User: The target is a chorismate-binding protein from Prevotellaceae.

Target sequence: MCQFIETIRVENGLPFNLEAHLDRMRHTRAFFFNIAHPISRADIMPFVTPMDGIAKLRFLYDGTDIYEPTCTPYTPRQVHTLKAVESNSVEYGFKHSDRHALNQLLSLRGKCDDVLIVKNGHVTDTSFTNVAFFDGCQWVTPDTPLLAGTRRQHLLDTGKIEARPIAIENLSRYTHVAMFNAMIDLGEIVLPIEHVVL

Starting minibinder sequence: SLRERILRFLLYQIDRLKDPRTLEAFILHVEYAPGAELHPELADRIIDIAEAINRGEGREANKAELLALLREFFAQ

This is the structural model for those sequences.
Amino acid sequence: MCQFIETIRVENGLPFNLEAHLDRMRHTRAFFFNIAHPISRADIMPFVTPMDGIAKLRFLYDGTDIYEPTCTPYTPRQVHTLKAVESNSVEYGFKHSDRHALNQLLSLRGKCDDVLIVKNGHVTDTSFTNVAFFDGCQWVTPDTPLLAGTRRQHLLDTGKIEARPIAIENLSRYTHVAMFNAMIDLGEIVLPIEHVVL
Amino acid sequence: SLRERILRFLLYQIDRLKDPRTLEAFILHVEYAPGAELHPELADRIIDIAEAINRGEGREANKAELLALLREFFAQ
């Protein structure tokens, strides 16, 4: 029986973007389990720690239940370099708890901090984030993510990023790469483009 | 001790209720507190007063009443 991960940023006791997380879980449950019962706000709030600061709410779920919830203070990650790696077969269209394929690609990072995954000549994601590239005027995100993250959609909806094809051979057209996910906002992890090792 | 952590959090937030996000967090933690479903009228009153404070209405009197109601609600 397959399980999925949900990670929700909690700021000063308030879950960020909670409706988008509920919608993703509903979509995943419908696709894999044909379940009519959504995970609701009432199912989640008992796990939200009422504290100041930033916390990471993380749990597993399937068609039946929520498992292993934690809500703990968030420690920011530091990422300074990315190794571009090719995989034309990798799939991660849903946030499976089984991350074996992503972990195998991550093991190819060498001395870099993470990988930038390239599929069929086009940029996708890192091992744990979506990405966007700065062209001098705006942030452009690959129209080919491995995972359509909740933060990615939020940034698209608010006009902070724009989706375009990004071919790996054209990376030099951009000045910076940003990494973001549910816990990491656009601008929190930004690397010069030359820190992507091809 | 979850109820104690929630009460301490809510008491801390009273002076910050002008901020819409603080109000939202306050309301959520009242609505979903363990046992809240047993005292819906008290929870509703707490929320109404928090909203009044957010709107700038009678802040000193409403703050005093909110403190008393929170202690009553979490003593149940």

Model: The structures and binding effects described here, however plausible, are predictions rather than measurements.

User: The first variant combines R5Y and E24I. The binder's R5, in helix 1, grazes target P50, while E24, in helix 2, rests against target L14. What happens?

Model: The pair is predicted to impair binding, so the starting design remains the parent. The variant cannot be placed on the target with confidence, which leaves no contacts to explain the result or to separate the mutations.

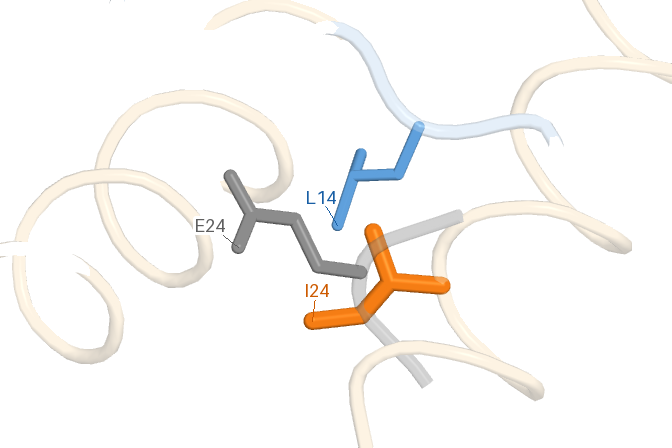
E24I is shown beside target L14, with the old side chain in gray, the new one in orange and the target in blue. Each close-up shows one of several predicted models, with close polar atoms joined by dashes; some don't hold up in repeat predictions, and the text doesn't count them.

User: What about L2R? This helix 1 leucine only brushes target P46.

Model: L2R is predicted to improve binding and becomes part of the parent. The arginine lies against target P46 and hydrogen bonds to the backbone of M45, P46 and V48. Carbonyls near the end of a helix often lack partners, and a long hydrogen bond donor probably satisfies them as leucine cannot.

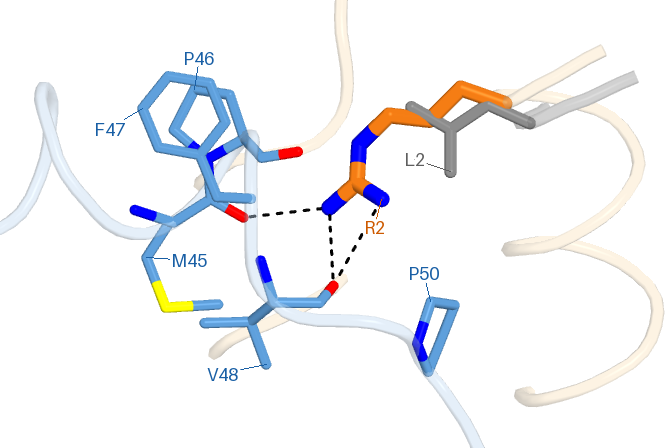
L2R is shown with target M45, P46, F47, V48 and P50.

User: In helix 2, the binder's A25 sits against target L14. How does A25Y fare?

Model: It is predicted to impair binding severely, and the parent keeps A25. No reliable bound arrangement emerges. A likely reason is that the helix approaches the target's loop closely here, leaving room for a methyl group but not an aromatic ring.

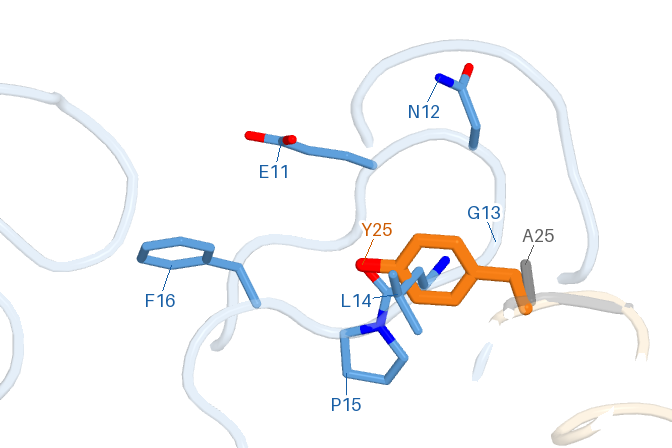
A25Y is laid onto the parent's pose, beside target E11, N12, G13, L14, P15 and F16.

User: The binder's Y12, in helix 1, leans on target D52. What does Y12R do?

Model: The prediction is improved binding, so Y12R joins L2R in the parent. The arginine forms a salt bridge with target D52. A positive charge presumably suits this acidic loop residue better than a neutral ring does.

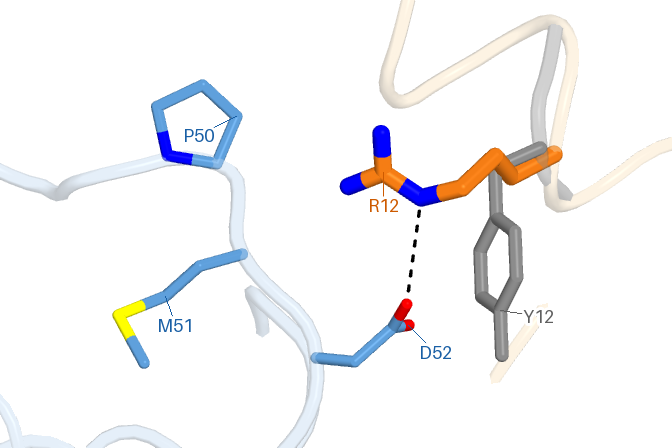
Y12R is shown with target P50, M51 and D52.

User: Next come L28M and L67A together. L28, in helix 2, lightly contacts target L14, P15, R41 and M45, while L67, in helix 4, has no lasting contact with the target.

Model: Together they are predicted to improve binding, and both are carried forward. M28 settles against target M45, while A67 still makes no consistent contact. Flexible methionine may fit this largely nonpolar patch better than branched leucine, but neither mutation is tested alone, so the credit belongs to the pair.

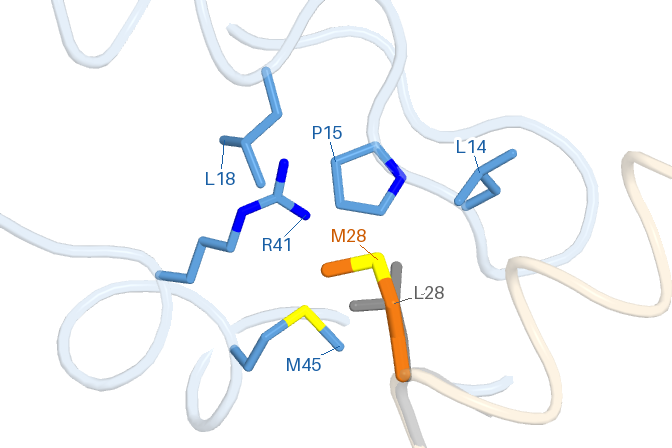
L28M is shown with target L14, P15, L18, R41 and M45.

User: And Q13E with R21H? The binder's Q13, in helix 1, just reaches target D52. R21, in helix 2, forms a salt bridge with target E11 and lies against L14.

Model: This variant is predicted to impair binding greatly and is dropped. The binder's E13 brings a negative charge close to target D52. H21 loses the salt bridge, though it touches target E11 and L14 and hydrogen bonds to the E11 backbone, and the binder's M28 gains contact with L14. Charge repulsion is a plausible cause, but the histidine may contribute too.

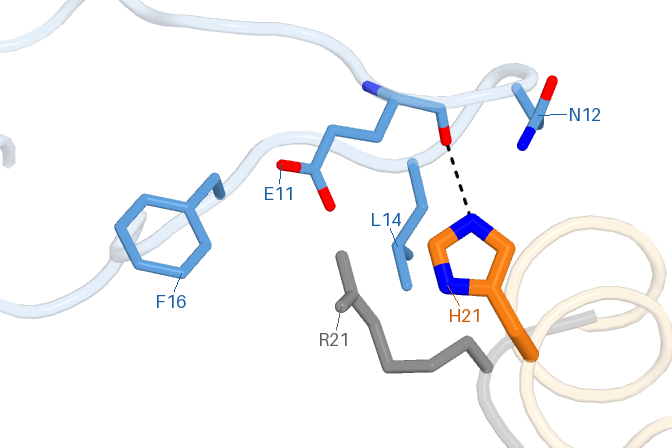
R21H is shown with target E11, N12, L14 and F16.

User: I6, in the binder's first helix, rests on target P50. What follows from I6G?

Model: A large impairment of binding is predicted, so I6 stays. Glycine hardly reaches target P50, and the binder's R2 no longer lies against target P46, although M28 picks up target R41. Removing the side chain probably uncovers the proline's nonpolar ring, and glycine may also loosen the helix that positions R2.

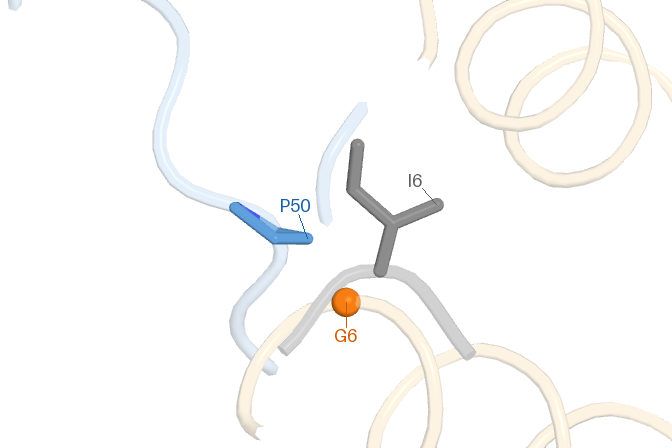
I6G is shown with target P50.

User: What about A25S with M28E, both in helix 2? In the parent, A25 contacts target L14 and M28 contacts target M45.

Model: The combination is predicted to impair binding strongly, and neither mutation is kept. S25 hydrogen bonds to the backbone of target N12, and E28 forms a salt bridge with target R41. These replace the earlier nonpolar contacts, and the binder's H29 also loses target M45. The new polar interactions apparently fail to repay the lost packing and the cost of shedding water, though each mutation's share is unknown.

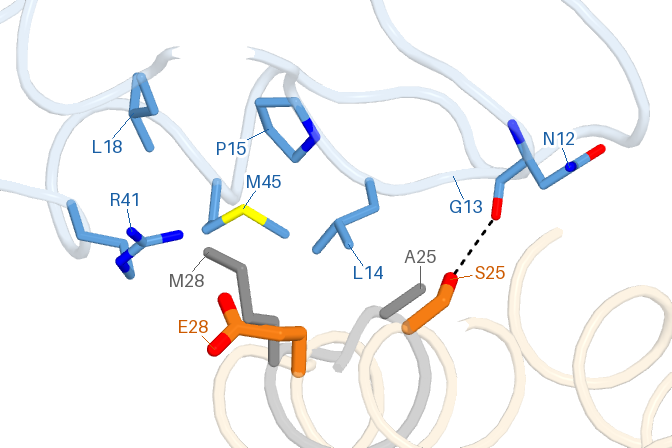
M28E and A25S are shown with target N12, G13, L14, P15, L18, R41 and M45.

User: Now take R2Y and F9Y in helix 1. R2 touches target P46 and bonds to the backbone of M45, P46 and V48, while F9 nestles among target N12, G13, P50 and M51.

Model: Predicted binding is badly impaired, so the parent retains R2 and F9. Y2 bonds to the backbone of target V48 and touches P50, but gives up M45 and P46. Y9 stays against target G13, P50 and M51 and bonds to the N12 backbone. Losing much of the arginine's network could explain this, as could fitting a hydroxyl into a snug site. The variant cannot distinguish between them.

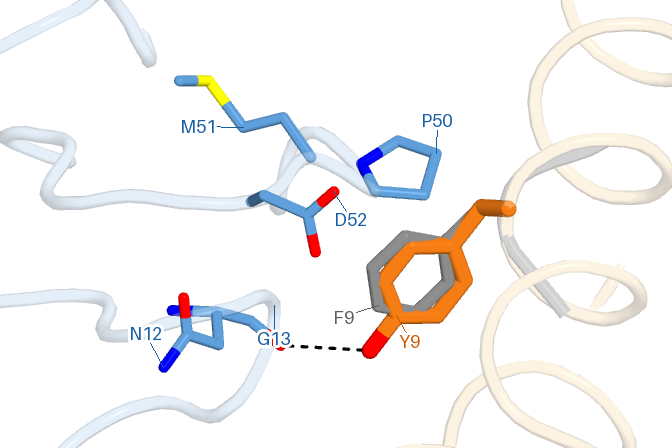
F9Y is shown with target N12, G13, P50, M51 and D52.

User: How does E24I do alone? The parent's E24 still lies against target L14.

Model: By itself it is predicted to impair binding, and it is set aside. Isoleucine also touches target L14, so the contacts do not explain the difference. Glutamate may simply be better suited to a helical position that is partly exposed to water.

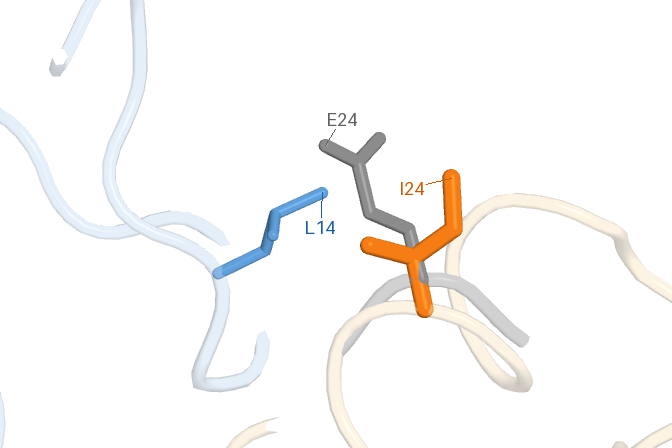
E24I is shown with target L14.

User: The binder's H29, in helix 2, hydrogen bonds to the backbone of target G13 and contacts M45, V48 and P50. What does H29W change?

Model: It is predicted to leave binding about the same, so the parent keeps H29. Tryptophan preserves the bond and those contacts while adding target T49, and the binder's M28 gains target L14. Both rings offer an NH donor, which may matter more here than extra surface.

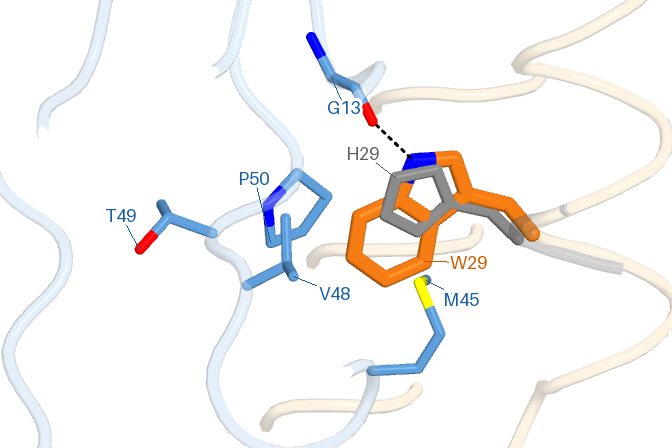
H29W is shown with target G13, M45, V48, T49 and P50.

User: Suppose H29W, at that same site, comes with R5Q, where the binder's arginine only skims target P50?

Model: Predicted binding is again essentially unchanged, and neither mutation is adopted. Q5 remains at the fringe of target P50, while W29 and M28 make the same contacts as with H29W alone. This suggests that the charge at binder position 5 contributes little.

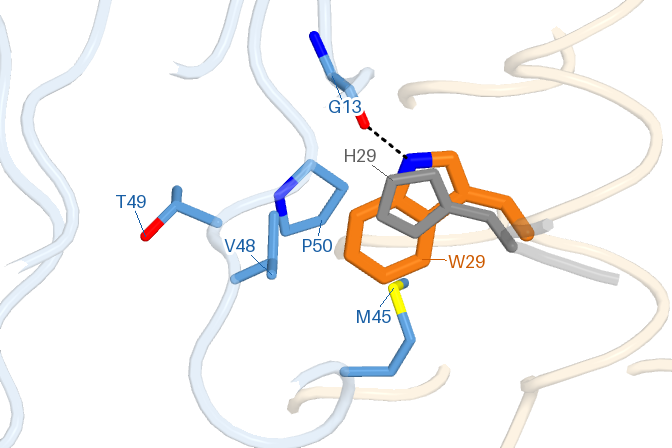
H29W in this double variant is shown with target G13, M45, V48, T49 and P50.

User: What about E24Y, replacing the helix 2 glutamate next to target L14?

Model: That mutation is predicted to impair binding sharply, so E24 remains. Tyrosine still meets target L14, and again the contacts offer no explanation. Since isoleucine also falls short, the position may favor a charged, flexible side chain over a bulky, more hydrophobic one.

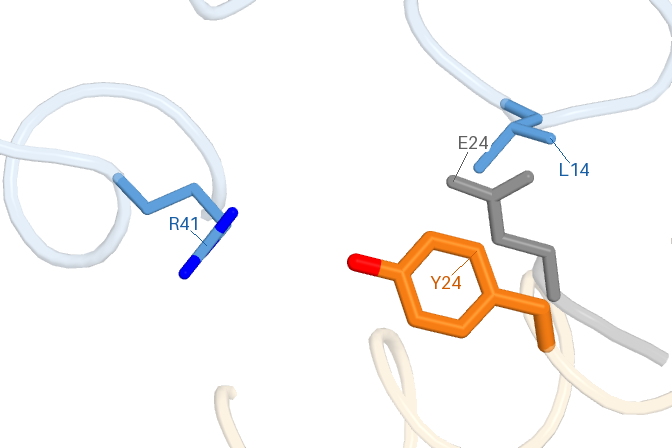
E24Y is shown with target L14 and R41.

User: And R21L? The binder's R21 pairs with target E11 and rests along L14.

Model: Little change in binding is predicted, and the parent stays as it is. Leucine keeps the contact with target L14 but has no salt bridge. Either that bridge is worth little or leucine's packing compensates. Its loss alone therefore seems unlikely to explain the result for Q13E with R21H.

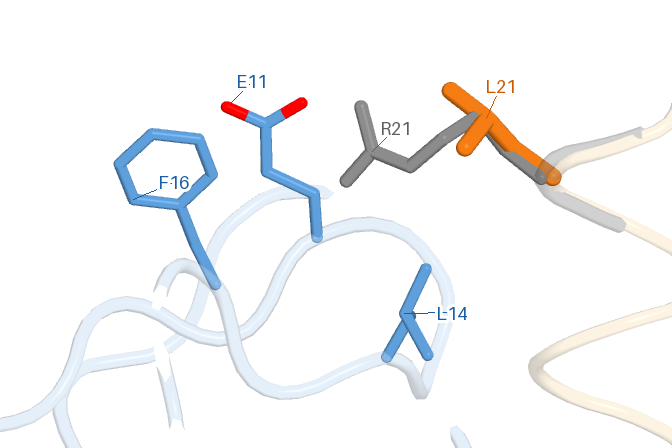
R21L is shown with target E11, L14 and F16.

User: Y32, in the binder's second helix, lies across target R41, A42 and M45. What is the effect of Y32I?

Model: Y32I is predicted to impair binding substantially and is not kept. Isoleucine reaches only target M45, and the binder's H29 loses its own contact with that residue. The broad ring probably spans this target helix in a way that a shorter, branched side chain cannot.

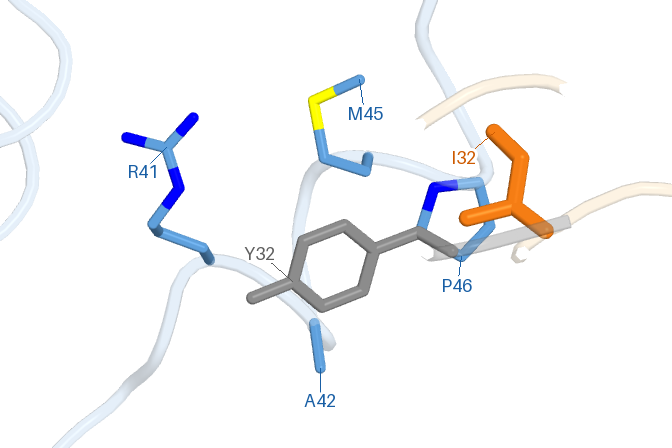
Y32I is shown with target R41, A42, M45 and P46.

User: Which design comes out best overall?

Model: It is the parent carrying L2R, Y12R, L28M and L67A. Together these mutations are predicted to improve binding greatly over the start, and the interface is modelled with confidence.

Final sequence: SRRERILRFLLRQIDRLKDPRTLEAFIMHVEYAPGAELHPELADRIIDIAEAINRGEGREANKAELAALLREFFAQ

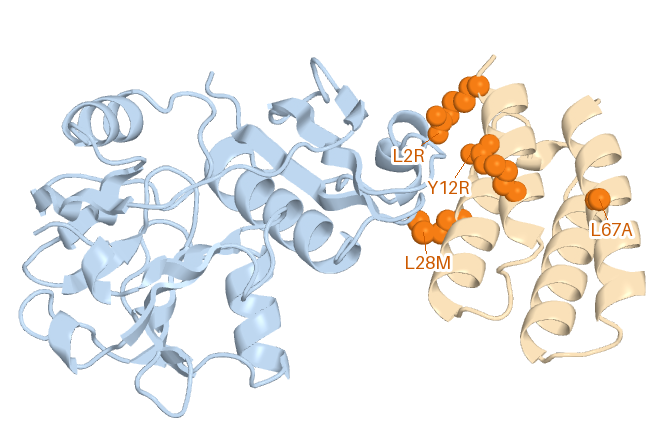
The whole final complex is shown with the target in pale blue, the binder in pale orange and the side chains that differ from the start as orange spheres.

User: What does this target want from a binder?

Model: The predictions favor a largely nonpolar face on two helices, flanked by well-placed arginines. On binder helix 1, that means R2 donating hydrogen bonds to the target backbone at M45, P46 and V48, with hydrophobic I6 and F9 covering target P50. The binder's R12, along with R16 in the following loop, supplies positive charge for target D52.

On binder helix 2, they favor glutamate at 24 and a small alanine at 25 beside target L14, methionine at 28 against target M45, and a broad aromatic at 32. Position 29 accepts histidine or tryptophan, each bonding to the backbone of target G13, and position 21 accepts arginine or leucine.

The clearest things to avoid are glycine at 6, isoleucine or tyrosine at 24, a large ring at 25 and trading the ring at 32 for isoleucine. Paired mutations also argue, less directly, against an acid near target D52, polar replacements at binder positions 25 and 28, and tyrosines at 2 and 9. A new hydrogen bond or salt bridge does not ensure better predicted binding, especially when it displaces existing packing.